# A helical minibinder against a bacterial CBS domain-containing protein

The target, a bacterial CBS domain-containing protein: MNVKVHELMAASVVTTQPHVTVEHVRGILERNKIGAIPVVDTDGHPVGIVSATDLVADLKAGSPISSVMTEKVYTVPKYEDVSIAARVMRNHKIHRVVVTHEQQVVGILSAFDLLKLVEGHRFVAKNAPTGSKRRGGKRQ

The starting binder, 93 residues long: GEEMSEEDKELYKDIADVLADDAKDHLKTKILKLKKDNISEEDVEELMKEMEEEVEEFFEENKNEDFNKFVKKFKKFMKKMEKKVKKKLKKLQ

Here is the predicted structure of the unmutated complex.
């Protein structure tokens, strides 16, 4: 479909590291108004992901984020077709994928980011799937 | 303007499925962040189940909707659900 992941992803990269505390990461999520944050190692490689949902449980505030993060991280390259990213999310029942370029985290793509497809994609814009292509019906 | 391709049909279906899951998670998180300690766990669980059912109903009712119209309806639905969560939590407190 020619829409690439980097075109829809959040351009600002906010990440954290495994030793950072739960309390500190809660602050990052709130200040940046984001629902999830990738956890990276010292080389910038993804090692986990944490969502706001992960952090609402009864957790010790001083605990490291590594104790609550999801270690299985699904990634897509930034030039990948968005349809592939959507399929990865569906197949693995996740709502976010970490976006990479040259093994570095460069962003995150969420299910809600996919709604941006209405802005530039001729997705099916004006035709319902009724067996008839755009009928050319009403005058505008 | 042609009929929706099989690729676009599958993409729309994939988007709808992941949005439904994300919406349920979003509302659950909202409930957990806004609840006071004095609300029983049973009432919290019941509210979460109610929100989940409303999300599932929204997606079922709109499964054949045009994607652009679906997006507009979904945004309004989520705003309505967030307000409903706040209102129901206030009543439980």
């Amino acid at each position: 479909m020619n829409v690439k992941v980097h075109e829809l992803m959040a351009a600002s990269v906010v990440t954290t590291q495994p030793h950072v505390t739960v309390e500190h990461v809660r602050g990052i999520l709130e200040r940046n108004k984001i629902g999830a944050i990738p956890v990276v190692d010292t080389d910038g490689h993804p090692v986990g992901i944490v969502s706001a949902t992960d952090l609402v449980a009864d957790l010790k505030a001083g605990s490291p984020i590594s104790s609550v993060m999801t270690e299985k991280v699904y990634t897509v390259p930034k030039y990948e077709d968005v349809s592939i990213a959507a399929r990865v999310m569906r197949n693995h029942k996740i709502h976010r994928v970490v976006v990479t370029h040259e093994q570095q985290v460069v962003g995150i793509l969420s299910a809600f980011d996919l709604l941006k497809l209405v802005e530039g994609h001729r997705f099916v814009a004006k035709n319902a799937p009724t067996g008839s292509k755009r009928r050319g019906g009403k005058r505008q | 303007g042609e009929e929706m391709s099989e690729e676009d049909k599958e993409l729309y279906k994939d988007i709808a499925d992941v949005l439904a899951d994300d919406a349920k998670d979003h509302l659950k998180t909202k409930i957990l962040k806004l609840k006071k300690d004095n609300i029983s766990e049973e009432d919290v669980e019941e509210l979460m189940k109610e929100m989940e059912e409303e999300v599932e109903e929204f997606f079922e009712e709109n499964k054949n909707e045009d994607f652009n119209k679906f997006v507009k309806k979904f945004k309004k639905f989520m705003k309505k659900m967030e307000k409903k969560v706040k209102k129901k939590l206030k009543k439980l407190q």

The site on the target ran from the basic pair R87 and R90, across a hydrophobic patch of M89, A111, F112, L114, L115, V118 and F123, to H95, T53 and V56. Binder helix 1 lay along this surface, while helix 3 covered part of the patch.

All structures and outcomes here were computed, with each verdict resting on a predicted interface and not on an experiment. Each round made one or two swaps in the parent, the best design up to that point.

## Helix 3 and the rim of the site

Round 1 combined E3K and F67K. Binder E3 had grazed target N127, while F67 had rested against target V118 and F123. Following these swaps, the binder was predicted to bind more weakly. K3 found no stable partner, K67 kept only V118, and the binder shifted. A charged chain probably replaced the ring poorly on this nonpolar surface, though the swaps were not separated.

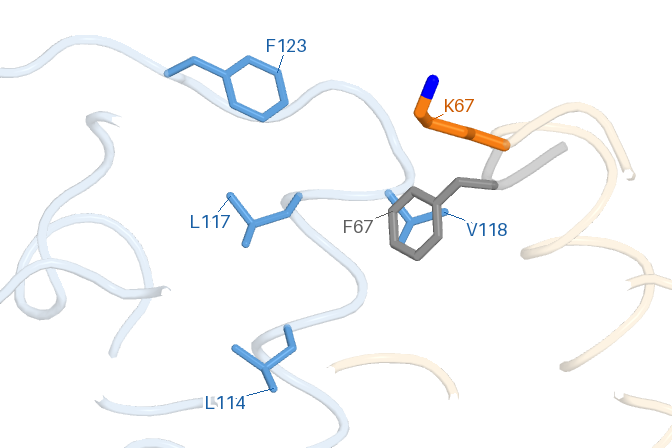
F67K beside target V118 and F123, with the old side chain gray, the new one orange and target residues blue. Each close-up shows one of several predicted models, with close polar atoms joined by dashes; the description keeps to bonds found in a majority of the models.

Round 2 made V71L, at a valine seated on target L115 and V118. The modelled complex showed greatly impaired binding. Leucine held only L115, and as the binder moved, its L19 left target A111 and F112. The longer side chain may have disturbed the seating of both helices.

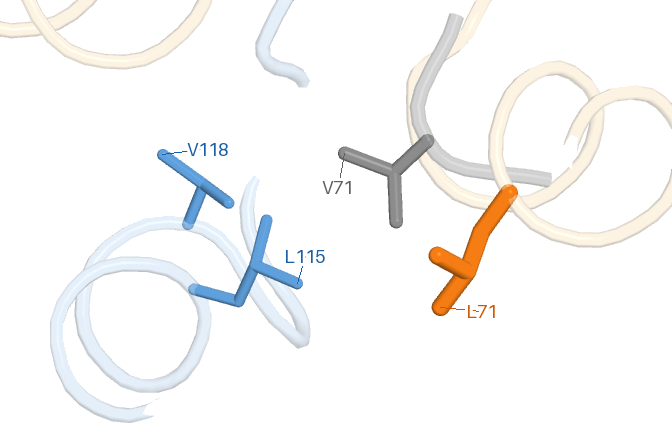
V71L with target L115 and V118.

Round 3 paired E2N, at a loop position without lasting target contact, with V71W, at that same valine. This variant was a far weaker predicted binder than the parent. Tryptophan also kept only target L115, which binder F74 lost in the shifted complex. Excess bulk at 71 was the likely cause.

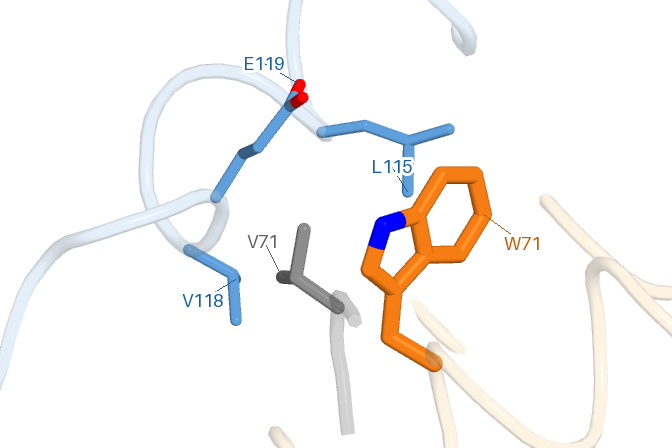
V71W with target L115, V118 and E119.

Round 4 tried D21N on helix 1, where the aspartate had just brushed target H95. The binder was expected to bind less avidly than the parent. Asparagine made the same marginal contact, so the local packing did not explain the result. Losing a negative charge near a basic surface may have mattered.

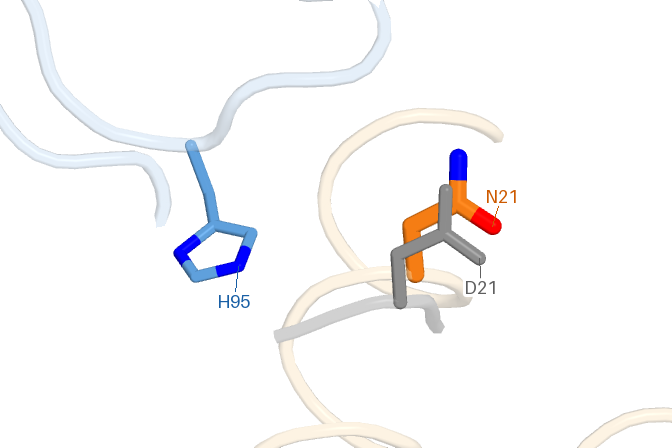
D21N beside target H95.

Round 5 made F67Y, adding a hydroxyl to the ring that lay on target V118 and F123. The computed change in binding was a large decrease. Tyrosine lost F123, the binder moved, and its V71 left target L115. As with lysine, a polar group seemed ill suited here. The starting design remained the parent.

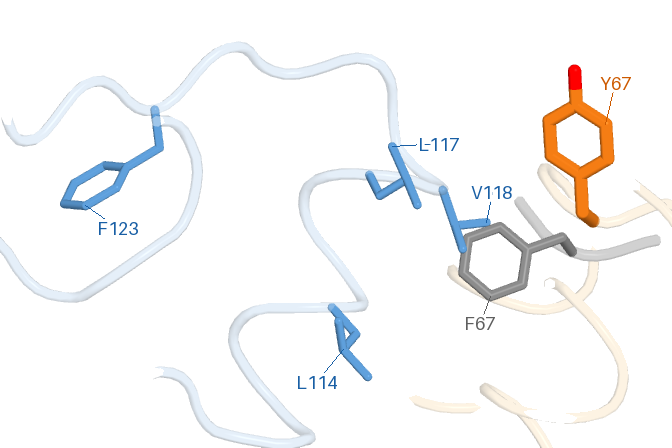
F67Y among target L114, L117, V118 and F123.

## Helix 1 along the arginines, and helix 3 beside it

Round 6 combined D17T and V18A. Binder D17 had formed a salt bridge with target R90, and V18 had touched target M89, R90 and A111. Following these swaps, the binder was predicted to bind more strongly, and it became the parent. T17 still leaned on R90, A18 touched only M89, and binder D21 gained packing and a hydrogen bond with target H95. Less bulk at 18 may have let the helix settle, but neither swap was tested alone.

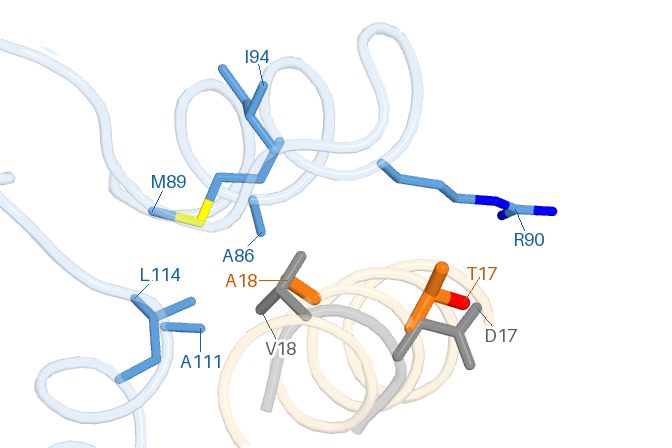
V18A and D17T with target A86, M89, R90 and A111.

Round 7 introduced E10S and D25V. Binder E10 had paired with target R87, while D25 had hydrogen-bonded to target T53 and touched target H95. The complex showed impaired binding in the prediction. S10 offered R87 a hydrogen bond in place of the salt bridge, and V25 kept H95 but could not bond to T53. Either lost carboxylate could have been responsible.

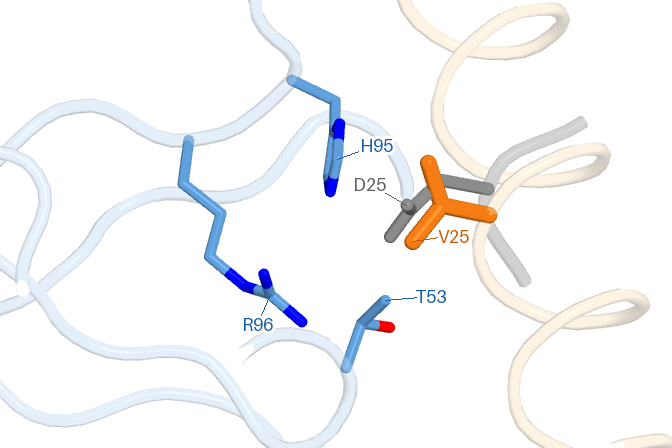
D25V with target T53, H95 and R96.

Round 8 repeated V71L in the new parent, whose valine still met target L115 and V118. The variant was a far weaker binder by prediction. This time leucine kept V118 and lost L115, and binder D21 lost its hydrogen bond to target H95. In both backgrounds, compact valine apparently spanned L115 and V118 in a way leucine could not.

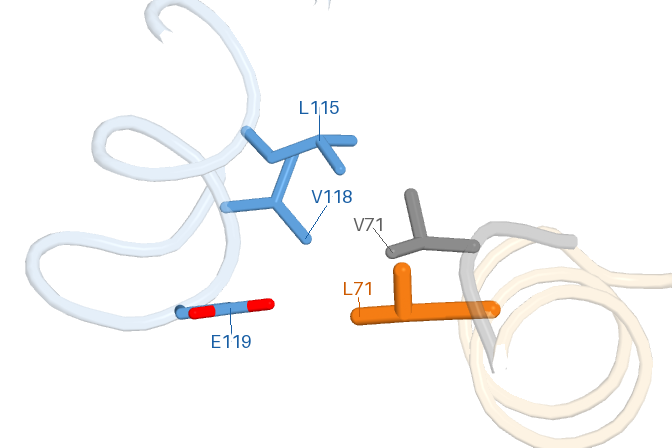
V71L with target L115, V118 and E119.

Round 9 combined S5A, in a loop clear of the target, with D14G. Binder D14 had nestled against target A86 and formed salt bridges with R87 and R90. The binder was expected to bind far less avidly than the parent. Glycine scarcely reached R90, and binder L11 slid off target M1 and S83. Lost charge pairing and glycine's tendency to loosen helices made D14G the likelier cause.

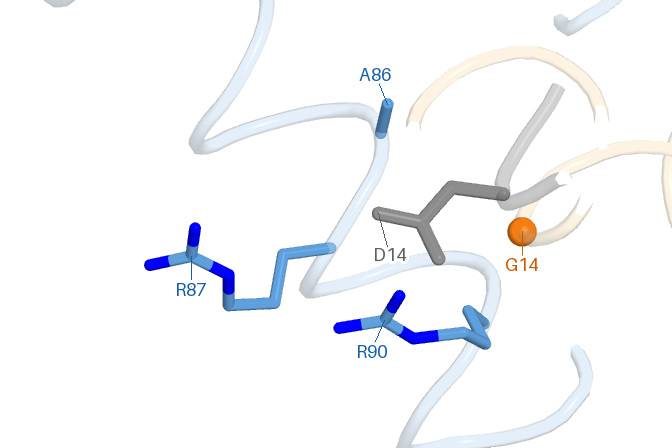
D14G with target A86, R87 and R90.

Round 10 made K72E, reversing a helix 3 charge that had no persistent target partner. The computed change in binding was essentially none, and the swap was not kept. Glutamate found no partner either, which probably explains the tolerance, although binder F67 lost contact with target V118.

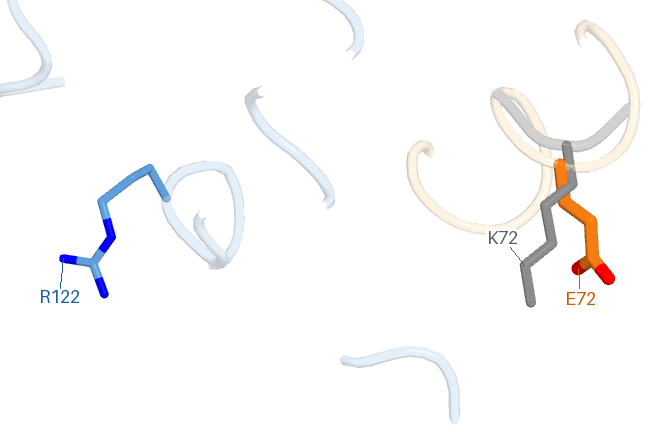
K72E with target R122.

## The centre around M89, H95 and F112

Round 11 joined A18L with L19W. Binder A18 had touched target M89, and L19 had covered target A111, F112 and L115. Following these swaps, the binder was predicted to bind much more weakly. L18 added target K93 and H95, while W19 hydrogen-bonded to the A111 backbone but lost F112. Binder D14 also lost its packing against target A86 and R87, suggesting that the combined bulk displaced helix 1.

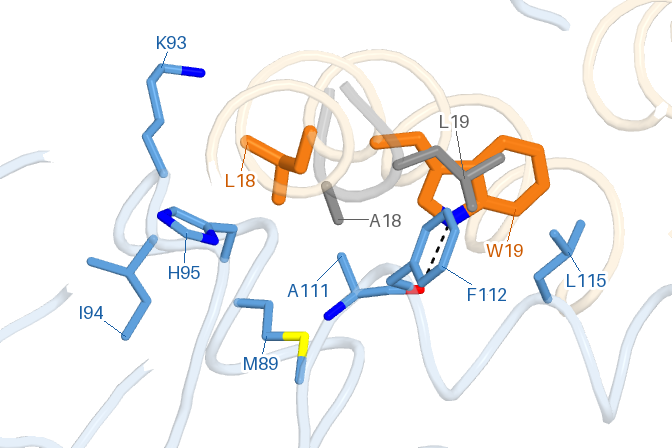
A18L and L19W, with the old binder laid onto the new pose, near target M89, H95, A111 and F112.

Round 12 tried M78F, where methionine had only skimmed target F112. The modelled complex showed about the same binding, so the parent stayed. The new ring did settle against F112 and the binder shifted, but the added contact brought no evident benefit.

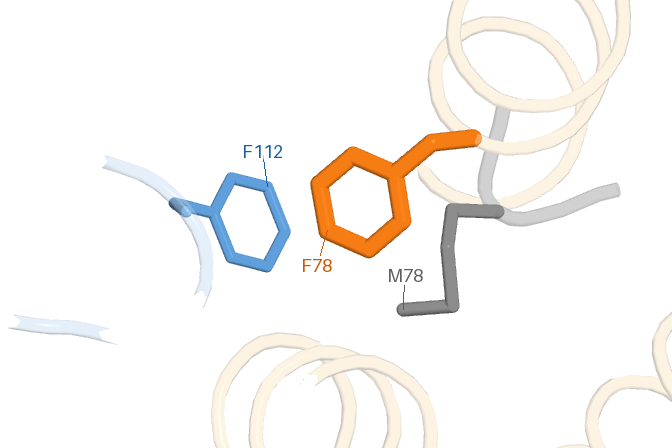
M78F beside target F112.

Round 13 made A18I alone, at the alanine facing target M89. This variant was a weaker predicted binder than the parent. Isoleucine reached target A86, M89, R90, H95 and A111, yet the binder moved, and its D21 and D22 lost their hydrogen bonds to H95 and the target F112 backbone, respectively. Extra packing at 18 seemed to come at the expense of neighbouring polar contacts.

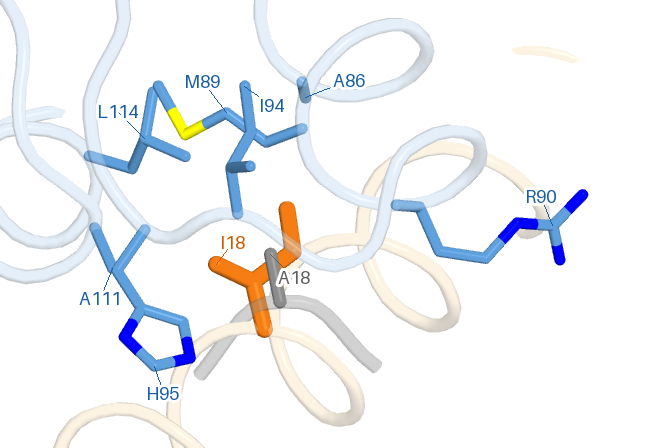
A18I among target A86, M89, R90, H95 and A111.

Round 14 combined D14E and A18T, changing the aspartate that bridged target R87 and R90 and the alanine on target M89. The binder was expected to bind far less avidly than the parent. E14 touched R90 but formed no salt bridge, T18 touched M89 and R90, and binder E10 lost its pairing with R87 as the pose changed. Keeping the charge at 14 was apparently not enough, though the larger residue at 18 may have shared the blame.

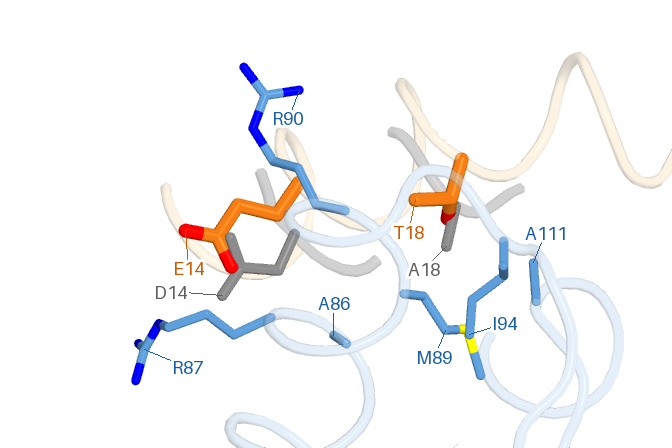
D14E and A18T with target A86, R87, M89 and R90.

Round 15 made D22E. The binder's aspartate had lain against target H95, A111 and F112, hydrogen-bonding to the F112 backbone. The computed change in binding was an increase, and this design became the parent. In a shifted pose, glutamate still touched H95 and F112 and now bonded to the backbone of both A111 and F112. Its extra methylene probably brought the carboxylate within better reach of the backbone amides.

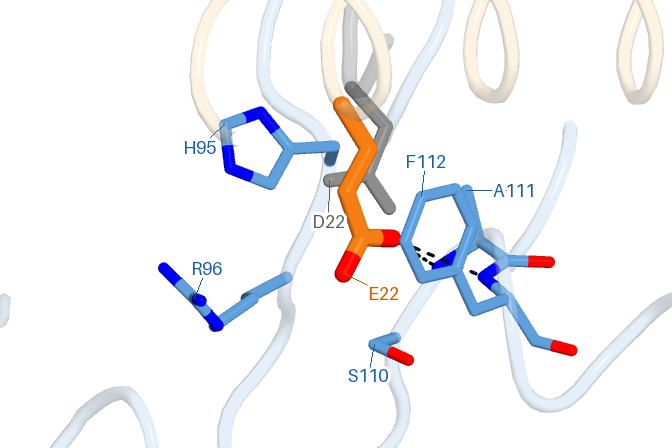
D22E with target H95, R96, S110, A111 and F112.

## The flanks of the site and the binder's N terminus

Round 16 paired D21Q with F74Y. Binder D21 had hydrogen-bonded to target H95, and F74 had sat on target F112 and L115. Following these swaps, the binder was predicted to bind about as strongly as before, and neither was kept. Y74 preserved the ring's contacts, while Q21 only grazed target K93 and H95. Binder D25 moved its hydrogen bond from target T53 to H95, perhaps compensating.

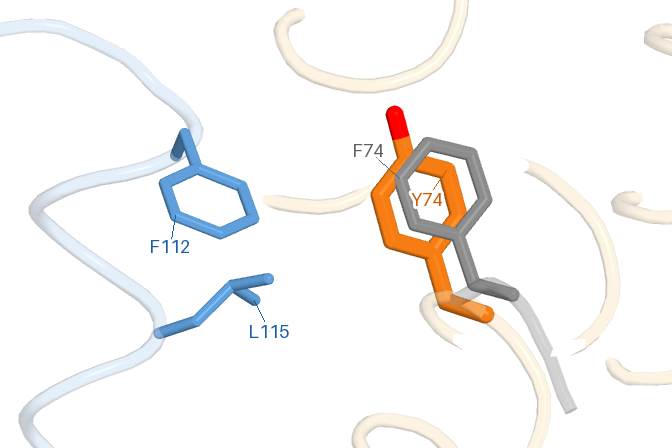
F74Y with target F112 and L115.

Round 17 made G1S, at a terminal glycine with no stable hold on the target. The modelled complex showed essentially unchanged binding, and the parent was retained. Serine brushed target N127 and P129, probably too lightly to matter.

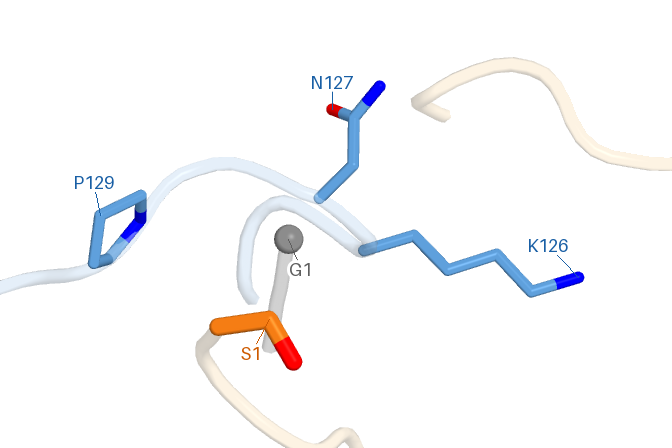
G1S near target K126, N127 and P129.

## The whole interface

The best design came from round 15 and carried D17T, V18A and D22E. Its predicted binding was far better than that of the starting design, and its interface was modelled with confidence.

Its sequence: GEEMSEEDKELYKDIATALADEAKDHLKTKILKLKKDNISEEDVEELMKEMEEEVEEFFEENKNEDFNKFVKKFKKFMKKMEKKVKKKLKKLQ

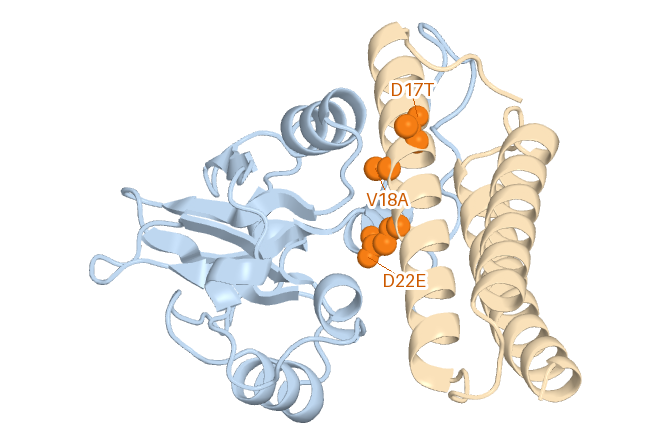
The final complex, with the target pale blue, the binder pale orange and the side chains that differ from the start as orange spheres.

On helix 1, the predictions favored well-placed acids: aspartate at 14 against target R87 and R90, supported by binder E10, and glutamate at 22 reaching the backbone of target A111 and F112. Binder D21 and D25 supplied hydrogen bonds to target H95 and T53. Between these groups, the preferred design had small alanine at 18, alongside threonine at 17, with binder L11, I15 and L19 providing hydrophobic packing.

On helix 3, they favored phenylalanine at 67 and valine at 71 around target V118, with an aromatic ring at 74 over target F112 and L115. They argued against polar groups at 67, extra bulk at 18 or 71, and, from paired swaps only, replacing binder D14 or L19. Against this target, a side chain that fitted its place counted for more than one that touched more of the surface.